How can one small protein cover a surface where bulky aromatic rings sit among charged side chains? The rings offer nonpolar contact, but each charge buried beside them loses water and needs a polar partner in return. This site on the Arabidopsis thaliana WD repeat-containing protein DWA2 poses that problem to a series of nanobody variants.

Target sequence: MQGGSSGIGYGLKYQARCISDVKADRDHTSFLTGTLSLKEENEVHLLRLSSGGSELLCEGLFSHPNEIWDLASSPFDQRIFSTVFSTGDSYGAAIWQIPEPYGQSNSSTLECVASLDAHVGKINCVLWCPSGNSDKLISMDEQNLVFWSLDSSKKSAEVLSKESAGMRHSLSGGAWNPHDVNSVAATSESSIQFWDLRTMKKNNSIERAHVRNVDYNLKREHILVSADDESGIHLWDLRKTKFPVQELPGHTHWTWAVRCNPEYEELILSVGTDSAVNLWFASASSEHKTSESPVEASRQRVNPLLNSYTDYEDSVYGLAWSSREPWIFASLSYDGRVVIESVKPFLPRR

Starting nanobody: QLQLVESGGGLVQAGGSLRLSCTASGRGYMMGWFRQGPGKEREFVAHINPSGGFTYYADSVKGRFTISRDNAKNTLYLQMNSLKSEDTAVYYCAAEGWSFGLDYWGKGTRVTVSS

The two are predicted to dock like this:
Amino acid sequence: MQGGSSGIGYGLKYQARCISDVKADRDHTSFLTGTLSLKEENEVHLLRLSSGGSELLCEGLFSHPNEIWDLASSPFDQRIFSTVFSTGDSYGAAIWQIPEPYGQSNSSTLECVASLDAHVGKINCVLWCPSGNSDKLISMDEQNLVFWSLDSSKKSAEVLSKESAGMRHSLSGGAWNPHDVNSVAATSESSIQFWDLRTMKKNNSIERAHVRNVDYNLKREHILVSADDESGIHLWDLRKTKFPVQELPGHTHWTWAVRCNPEYEELILSVGTDSAVNLWFASASSEHKTSESPVEASRQRVNPLLNSYTDYEDSVYGLAWSSREPWIFASLSYDGRVVIESVKPFLPRR
Amino acid sequence: QLQLVESGGGLVQAGGSLRLSCTASGRGYMMGWFRQGPGKEREFVAHINPSGGFTYYADSVKGRFTISRDNAKNTLYLQMNSLKSEDTAVYYCAAEGWSFGLDYWGKGTRVTVSS
């Protein structure tokens, strides 16, 4: 039972809900996180795992005007990230640039590259295009998707298109398909919706209440994982969405987030309001091999839970694998505790 | 669309106790209490995580106030003990709905602490 008591800790001064790996940092395993203080000014922390892997160092500390509910690092520029934050009576989003010199602990003021001002309602998330020379973003409010082009040199974001998701659908989040940059999954209170960015039309949906989070498998082109409040974690083959191809129990309270490992296609992490992080081995086949002892294959992996990390003081909301070191993940509990763990003991032998 | 209704406010002597309730019309995730005294800005009092296991308090109320919730009844509570005149305020219930953020607020219940 290896877990959080052996993990590397870092304490934010205030409550927090969001953490992102800095995928574009090729030199270090780094994370960005931001605070959700309801009574104080807020902060963004740039964290770096030390060379020996023994401690988590703050390499940047930046003021942020309001509570940060979501944060995402640009996959292509280590200095660029988005926040979703309070604007007093609603929620907005902006794109920020970390000032030079990057990675030297400082408290310099963040530069606002762009405000995502095309929304009338509350902005719930910002998604970065995962491939190409990506200057493309999606932002979502409860009813609309807005597709943007970012120009960092001109400090601007231009609306490329905008489309309504329909009445009564509260869009809450989503994921950009890494295997098809024209496809986005959007979550709502009643469904997972699949959007084609070329047409800005909804192509398909999975009807399922209270899906909070989805993630695409980076190695299994057609596999999406979902977390919902009612029944835990489901794996979907997007070619046949009538039934999930695998179900995992999730958490003893609400499963808040789920993340596929970027390198090891069977590994999934989940976090929940039960103050736990769960590591899963998901070996479901998206296509059944024709009749080679499917009973024996499914019987071989009866308990999919590899480990449960439970040394947390509050709900765990934040979760990020390291793309640079894919056996490393960061978790964030609401009390502001960031924990780094290695899953090397559980890696598949293939 | 989440509706929040506070109750339990009233007039109470300094040193006394009062229990506030907030009934939600549906599932609330993070929930909390805020208050606004005469001529002051609204301020944080307490909040509680979705499972009900962990609580957070403003320094001015620590040790005197206890927040709790009953998820089966969609109800939030605030037990206020050792009340002081500076606790006089309109107390608001707030909740996170399906989407993140404290988007839903009640209309408030008045608490007056007399010396």

The structures here are computed, so every effect on binding is a prediction rather than a measurement. Numbering runs sequentially along each chain, with no antibody scheme. Mutations are always in the binder, and each candidate is built on and compared with the reference, the best design so far.

## Candidate 1

Q: What is the call on W98L with G101N: keep, cut, or indifferent?

A: Cut; predicted binding is far worse. Binder W98 lies against target S172, S188, E189 and H210 through R212, while binder G101 only grazes target W69, Y91 and K122. The mutant cannot be placed reliably. Leucine may be too small to replace tryptophan, or asparagine may not fit where glycine does.

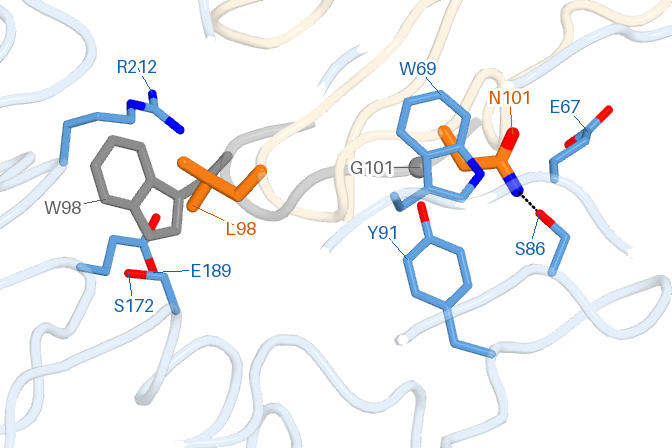
W98L and G101N near target W69, Y91, E189 and R212, with old side chains gray, new ones orange and target residues blue. Dashes in these pictures mark polar contacts in a single prediction; the description keeps to bonds found in a majority of the models.

## Candidate 2

Q: What's the binding outcome of N49L, S99T and G101N?

A: A large predicted reduction. In the reference, binder N49 and S99 hydrogen-bond to target D314 and K122, respectively. Leucine's side chain cannot make such a bond, though threonine keeps a hydroxyl. With three mutations and no trustworthy model of the complex, the cause stays open.

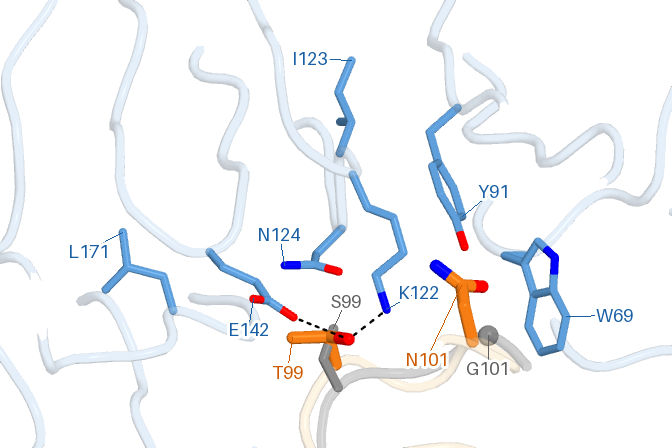
S99T and G101N near target W69, K122 and E142.

## Candidate 3

Q: Does the F54W variant hold the target more tightly?

A: Seemingly not; its predicted grip stays similar, so F54 remains. Both rings rest against target E313 and D314, and tryptophan adds a hydrogen bond to the E313 backbone. This acidic loop apparently has little use for a larger ring.

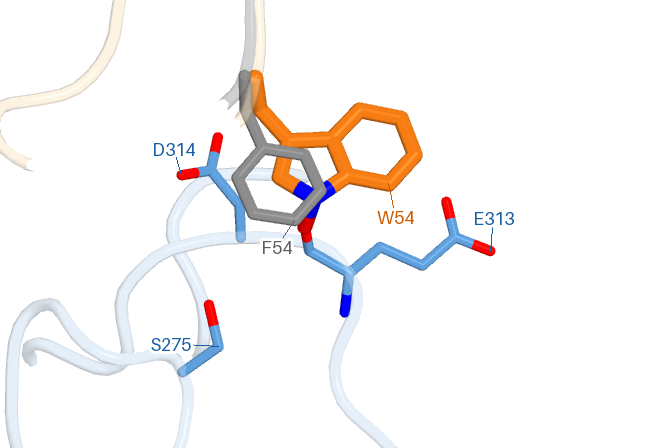
F54W beside target S275, E313 and D314.

## Candidate 4

Q: Keep, cut, or indifferent on N49L, P50S and G101N?

A: Cut; modelled binding worsens greatly, and no dependable arrangement emerges. The mutations remove binder N49, which bonds to target D314, and binder P50, whose ring meets target W254 and T273. G101N has now appeared in three poor candidates, which makes it suspect, but none of them isolates it.

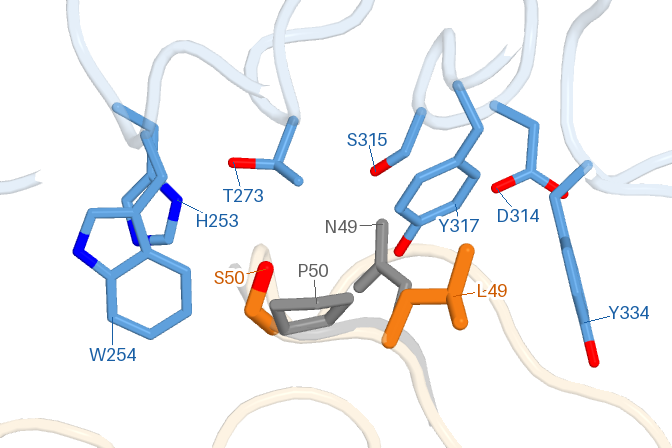
P50S and N49L near target W254, T273 and D314.

## Candidate 5

Q: What does F54S do to binding?

A: It brings a predicted improvement and joins the reference. Where phenylalanine simply leans on the target's acidic loop, serine hydrogen-bonds to D314 and the E313 backbone. A small hydroxyl-bearing side chain probably suits these charged neighbours better than a hydrophobic ring. Elsewhere, the backbone of binder Y57 gains a bond to target K39.

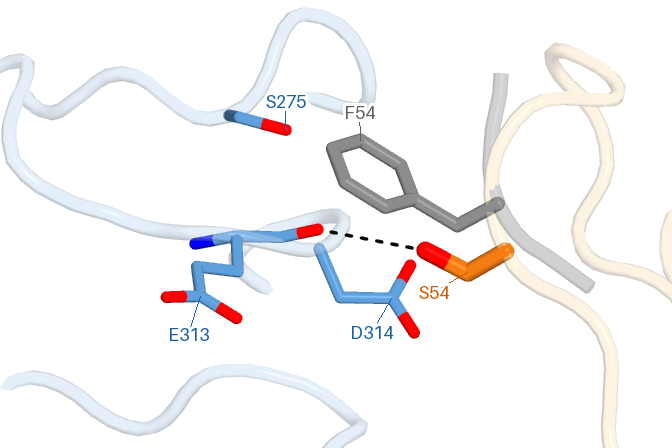
F54S beside target S275, E313 and D314.

## Candidate 6

Q: Does the variant with M30Q and E96W hold on more tightly?

A: Seemingly not; its computed grip loosens drastically. In the reference, binder M30 touches target W69 and Y334, and binder E96 forms a salt bridge with target R17. Trading that carboxylate for a bulky neutral ring is a plausible cause, but the mutant's placement is uncertain and M30Q may contribute.

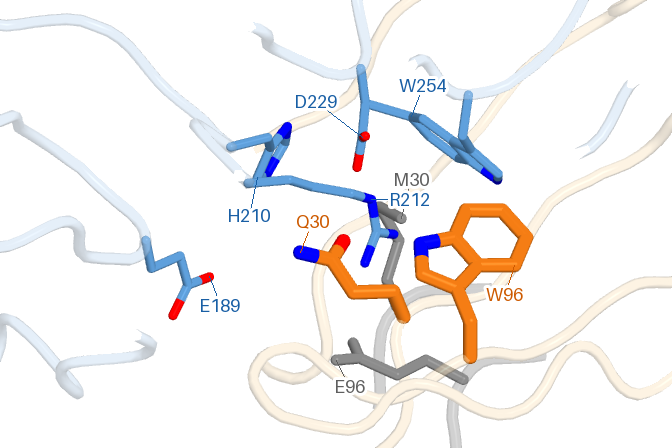
M30Q and E96W, with the old binder laid onto the new pose, near target E189, H210, R212, D229 and W254.

## Candidate 7

Q: Are R27Y and S99H a keep, a cut, or indifferent?

A: Indifferent; predicted binding is flat, and neither is carried forward. Binder Y27 retains arginine's contact with target W254 but gives up its salt bridges to D229 and E230. At binder position 99, a hydrogen bond to target K122 gives way to contacts with target E142, S170 and S172. Losses and gains may cancel, or both may be small.

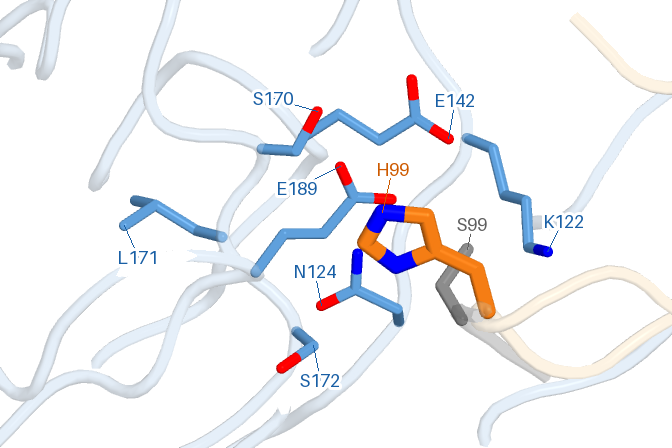
S99H among target K122, E142, S170 and S172.

## Candidate 8

Q: What's the binding outcome of M30D with W98T?

A: A large reduction is predicted. Binder D30 trades methionine's contacts with target W69 and Y334 for a salt bridge to target R17 and a hydrogen bond to Y317. Binder T98 makes only a backbone bond to target R212, losing tryptophan's contacts with S172, E189, H210 and V211. The missing ring is the likelier cause, although the two effects are not separated.

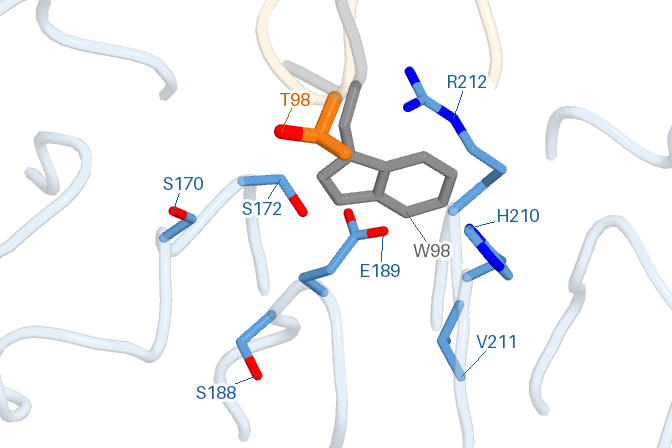
W98T facing target S172, E189, H210, V211 and R212.

## Candidate 9

Q: Do M30E and F100Y tighten the hold on the target?

A: Seemingly yes, by a wide predicted margin, and both enter the reference. Binder E30 keeps methionine's contact with target Y334 and hydrogen-bonds to target Y317, despite the nearby negative charge of D314. Binder Y100 stays against target W69, V84 and N124 while adding a bond to the I123 backbone. Each mutation appears to supply a polar partner while preserving close contact, but neither can be credited alone.

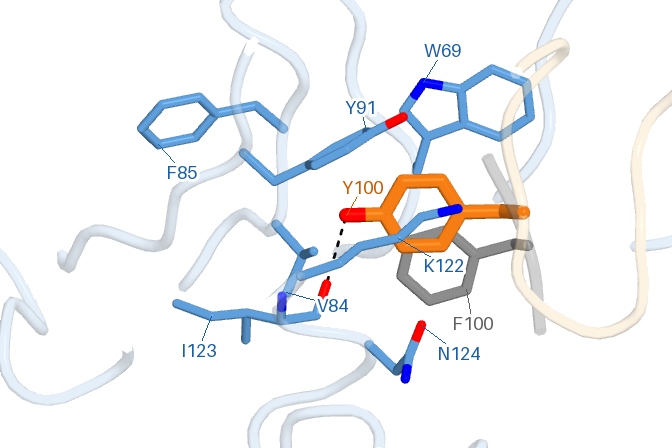
F100Y among target W69, V84, K122, I123 and N124.

## Candidate 10

Q: What is the call on S54Y: keep, cut, or indifferent?

A: Cut; predicted binding is probably worse. Tyrosine spreads across target S275, E313 and D314, replacing serine's bond to the E313 backbone with one to the backbone of target Y312. Taken with phenylalanine and tryptophan, this suggests that the loop prefers a small polar neighbour even to a ring that can hydrogen-bond.

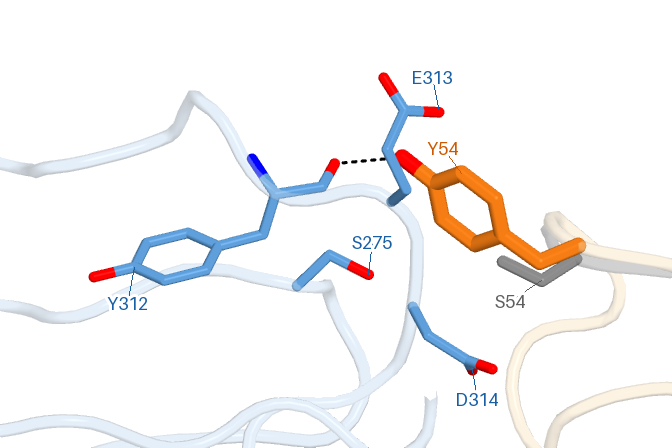
S54Y beside target S275, Y312, E313 and D314.

## Candidate 11

Q: How does binding respond to H47Q?

A: With a probable reduction in the model, so H47 stays. In the current reference, this histidine only brushes target Y334, whereas glutamine hydrogen-bonds to it. Other contacts shift both ways, including the loss of binder W98's bond to the target S170 backbone. The contacts do not clearly explain the result.

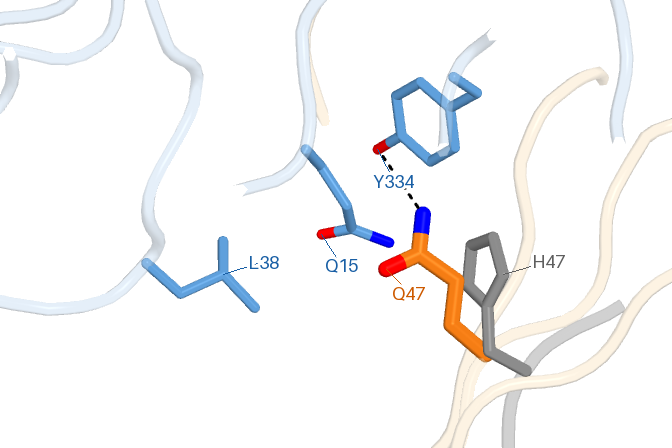
H47Q near target Q15, L38 and Y334.

## Candidate 12

Q: Does the P50E variant grip the target more firmly?

A: Seemingly not; its predicted hold is far weaker, and proline stays. Binder P50 nestles against target W254 and T273, while the glutamate variant finds no convincing placement. A flexible, charged side chain is probably costly to bury there, and proline may also help shape the binder's loop.

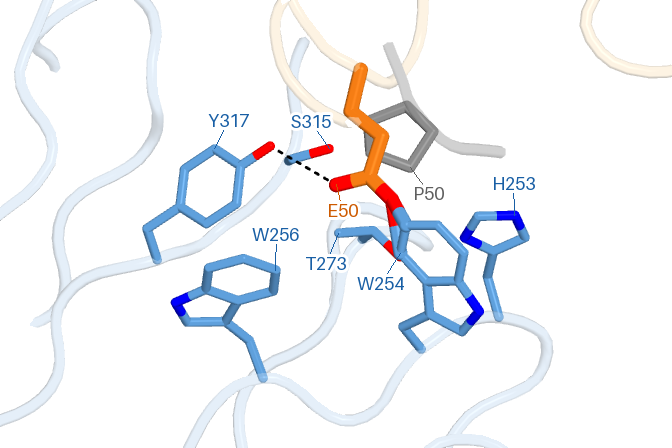
P50E near target H253, W254, W256 and T273.

## Candidate 13

Q: Keep, cut, or indifferent on H47R?

A: Keep; predicted binding improves slightly, making this the reference. Arginine reaches farther than histidine, lying against target Y334 and forming a salt bridge with target D314. Its positive charge may also ease the repulsion between that aspartate and binder E30. Binder Y56 loses its own hydrogen bond to D314, which could be why the gain is small.

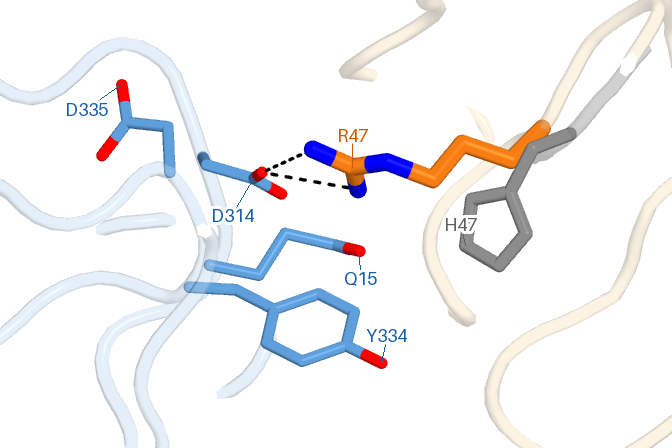
H47R near target D314, Y334 and D335.

## Candidate 14

Q: What's the binding outcome of R47Y?

A: A predicted reduction, so R47 is retained. Tyrosine touches target Q15 but gives up both the salt bridge to D314 and the contact with Y334. Farther away, binder R27 loses its bridge to target E230. A neutral ring apparently cannot stand in for a long cation here.

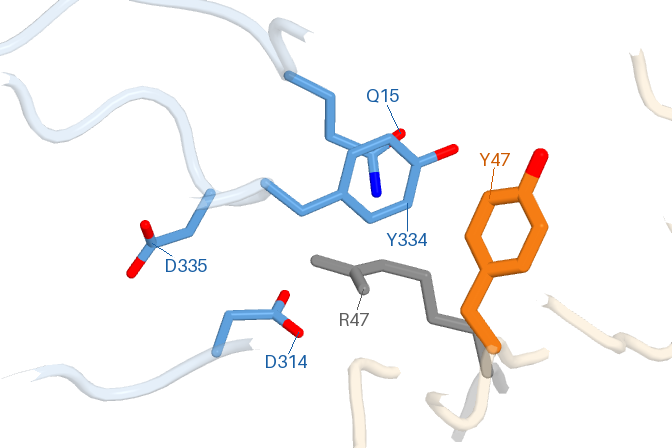
R47Y near target Q15, D314 and Y334.

## The best design and what the target favors

Candidate 13 ranks highest. It carries M30E, H47R, F54S and F100Y, has a confidently modelled interface, and is predicted to bind far better than the starting nanobody.

Final sequence: QLQLVESGGGLVQAGGSLRLSCTASGRGYEMGWFRQGPGKEREFVARINPSGGSTYYADSVKGRFTISRDNAKNTLYLQMNSLKSEDTAVYYCAAEGWSYGLDYWGKGTRVTVSS

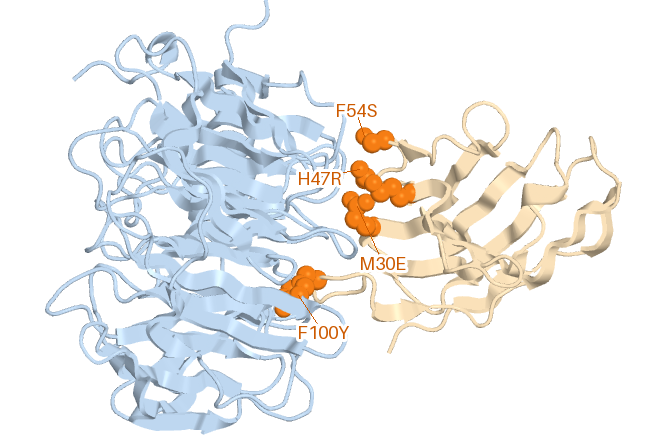
The whole final complex, with the target pale blue, the binder pale orange and the side chains that differ from the start as orange spheres.

The predictions favor a binder that combines well-fitted rings with polar partners. Binder W98 covers the target patch around E189 and H210 through R212, while binder Y29 and P50 meet target W254. Binder Y100 sits against target W69 and V84 and bonds to the I123 backbone, and binder E30 reaches target Y317. The largest predicted gain comes from introducing E30 and Y100 as a pair.

Near the target's acidic E313 and D314, the models prefer a small polar serine at binder position 54 and, slightly, a positive arginine at 47. Further salt bridges join binder E96 to target R17, binder D103 to target K122, and binder R27 to target D229 and E230, although R27Y is tolerated alongside S99H.

The predictions argue against glutamate at binder position 50, aromatic rings at 54, and tyrosine or probably glutamine at 47. Shrinking W98 and introducing N49L, E96W or G101N also look risky, though that evidence comes only from combined mutations. An extra hydrogen bond does not by itself ensure better predicted binding: the side chain's size and charge also have to suit its neighbours.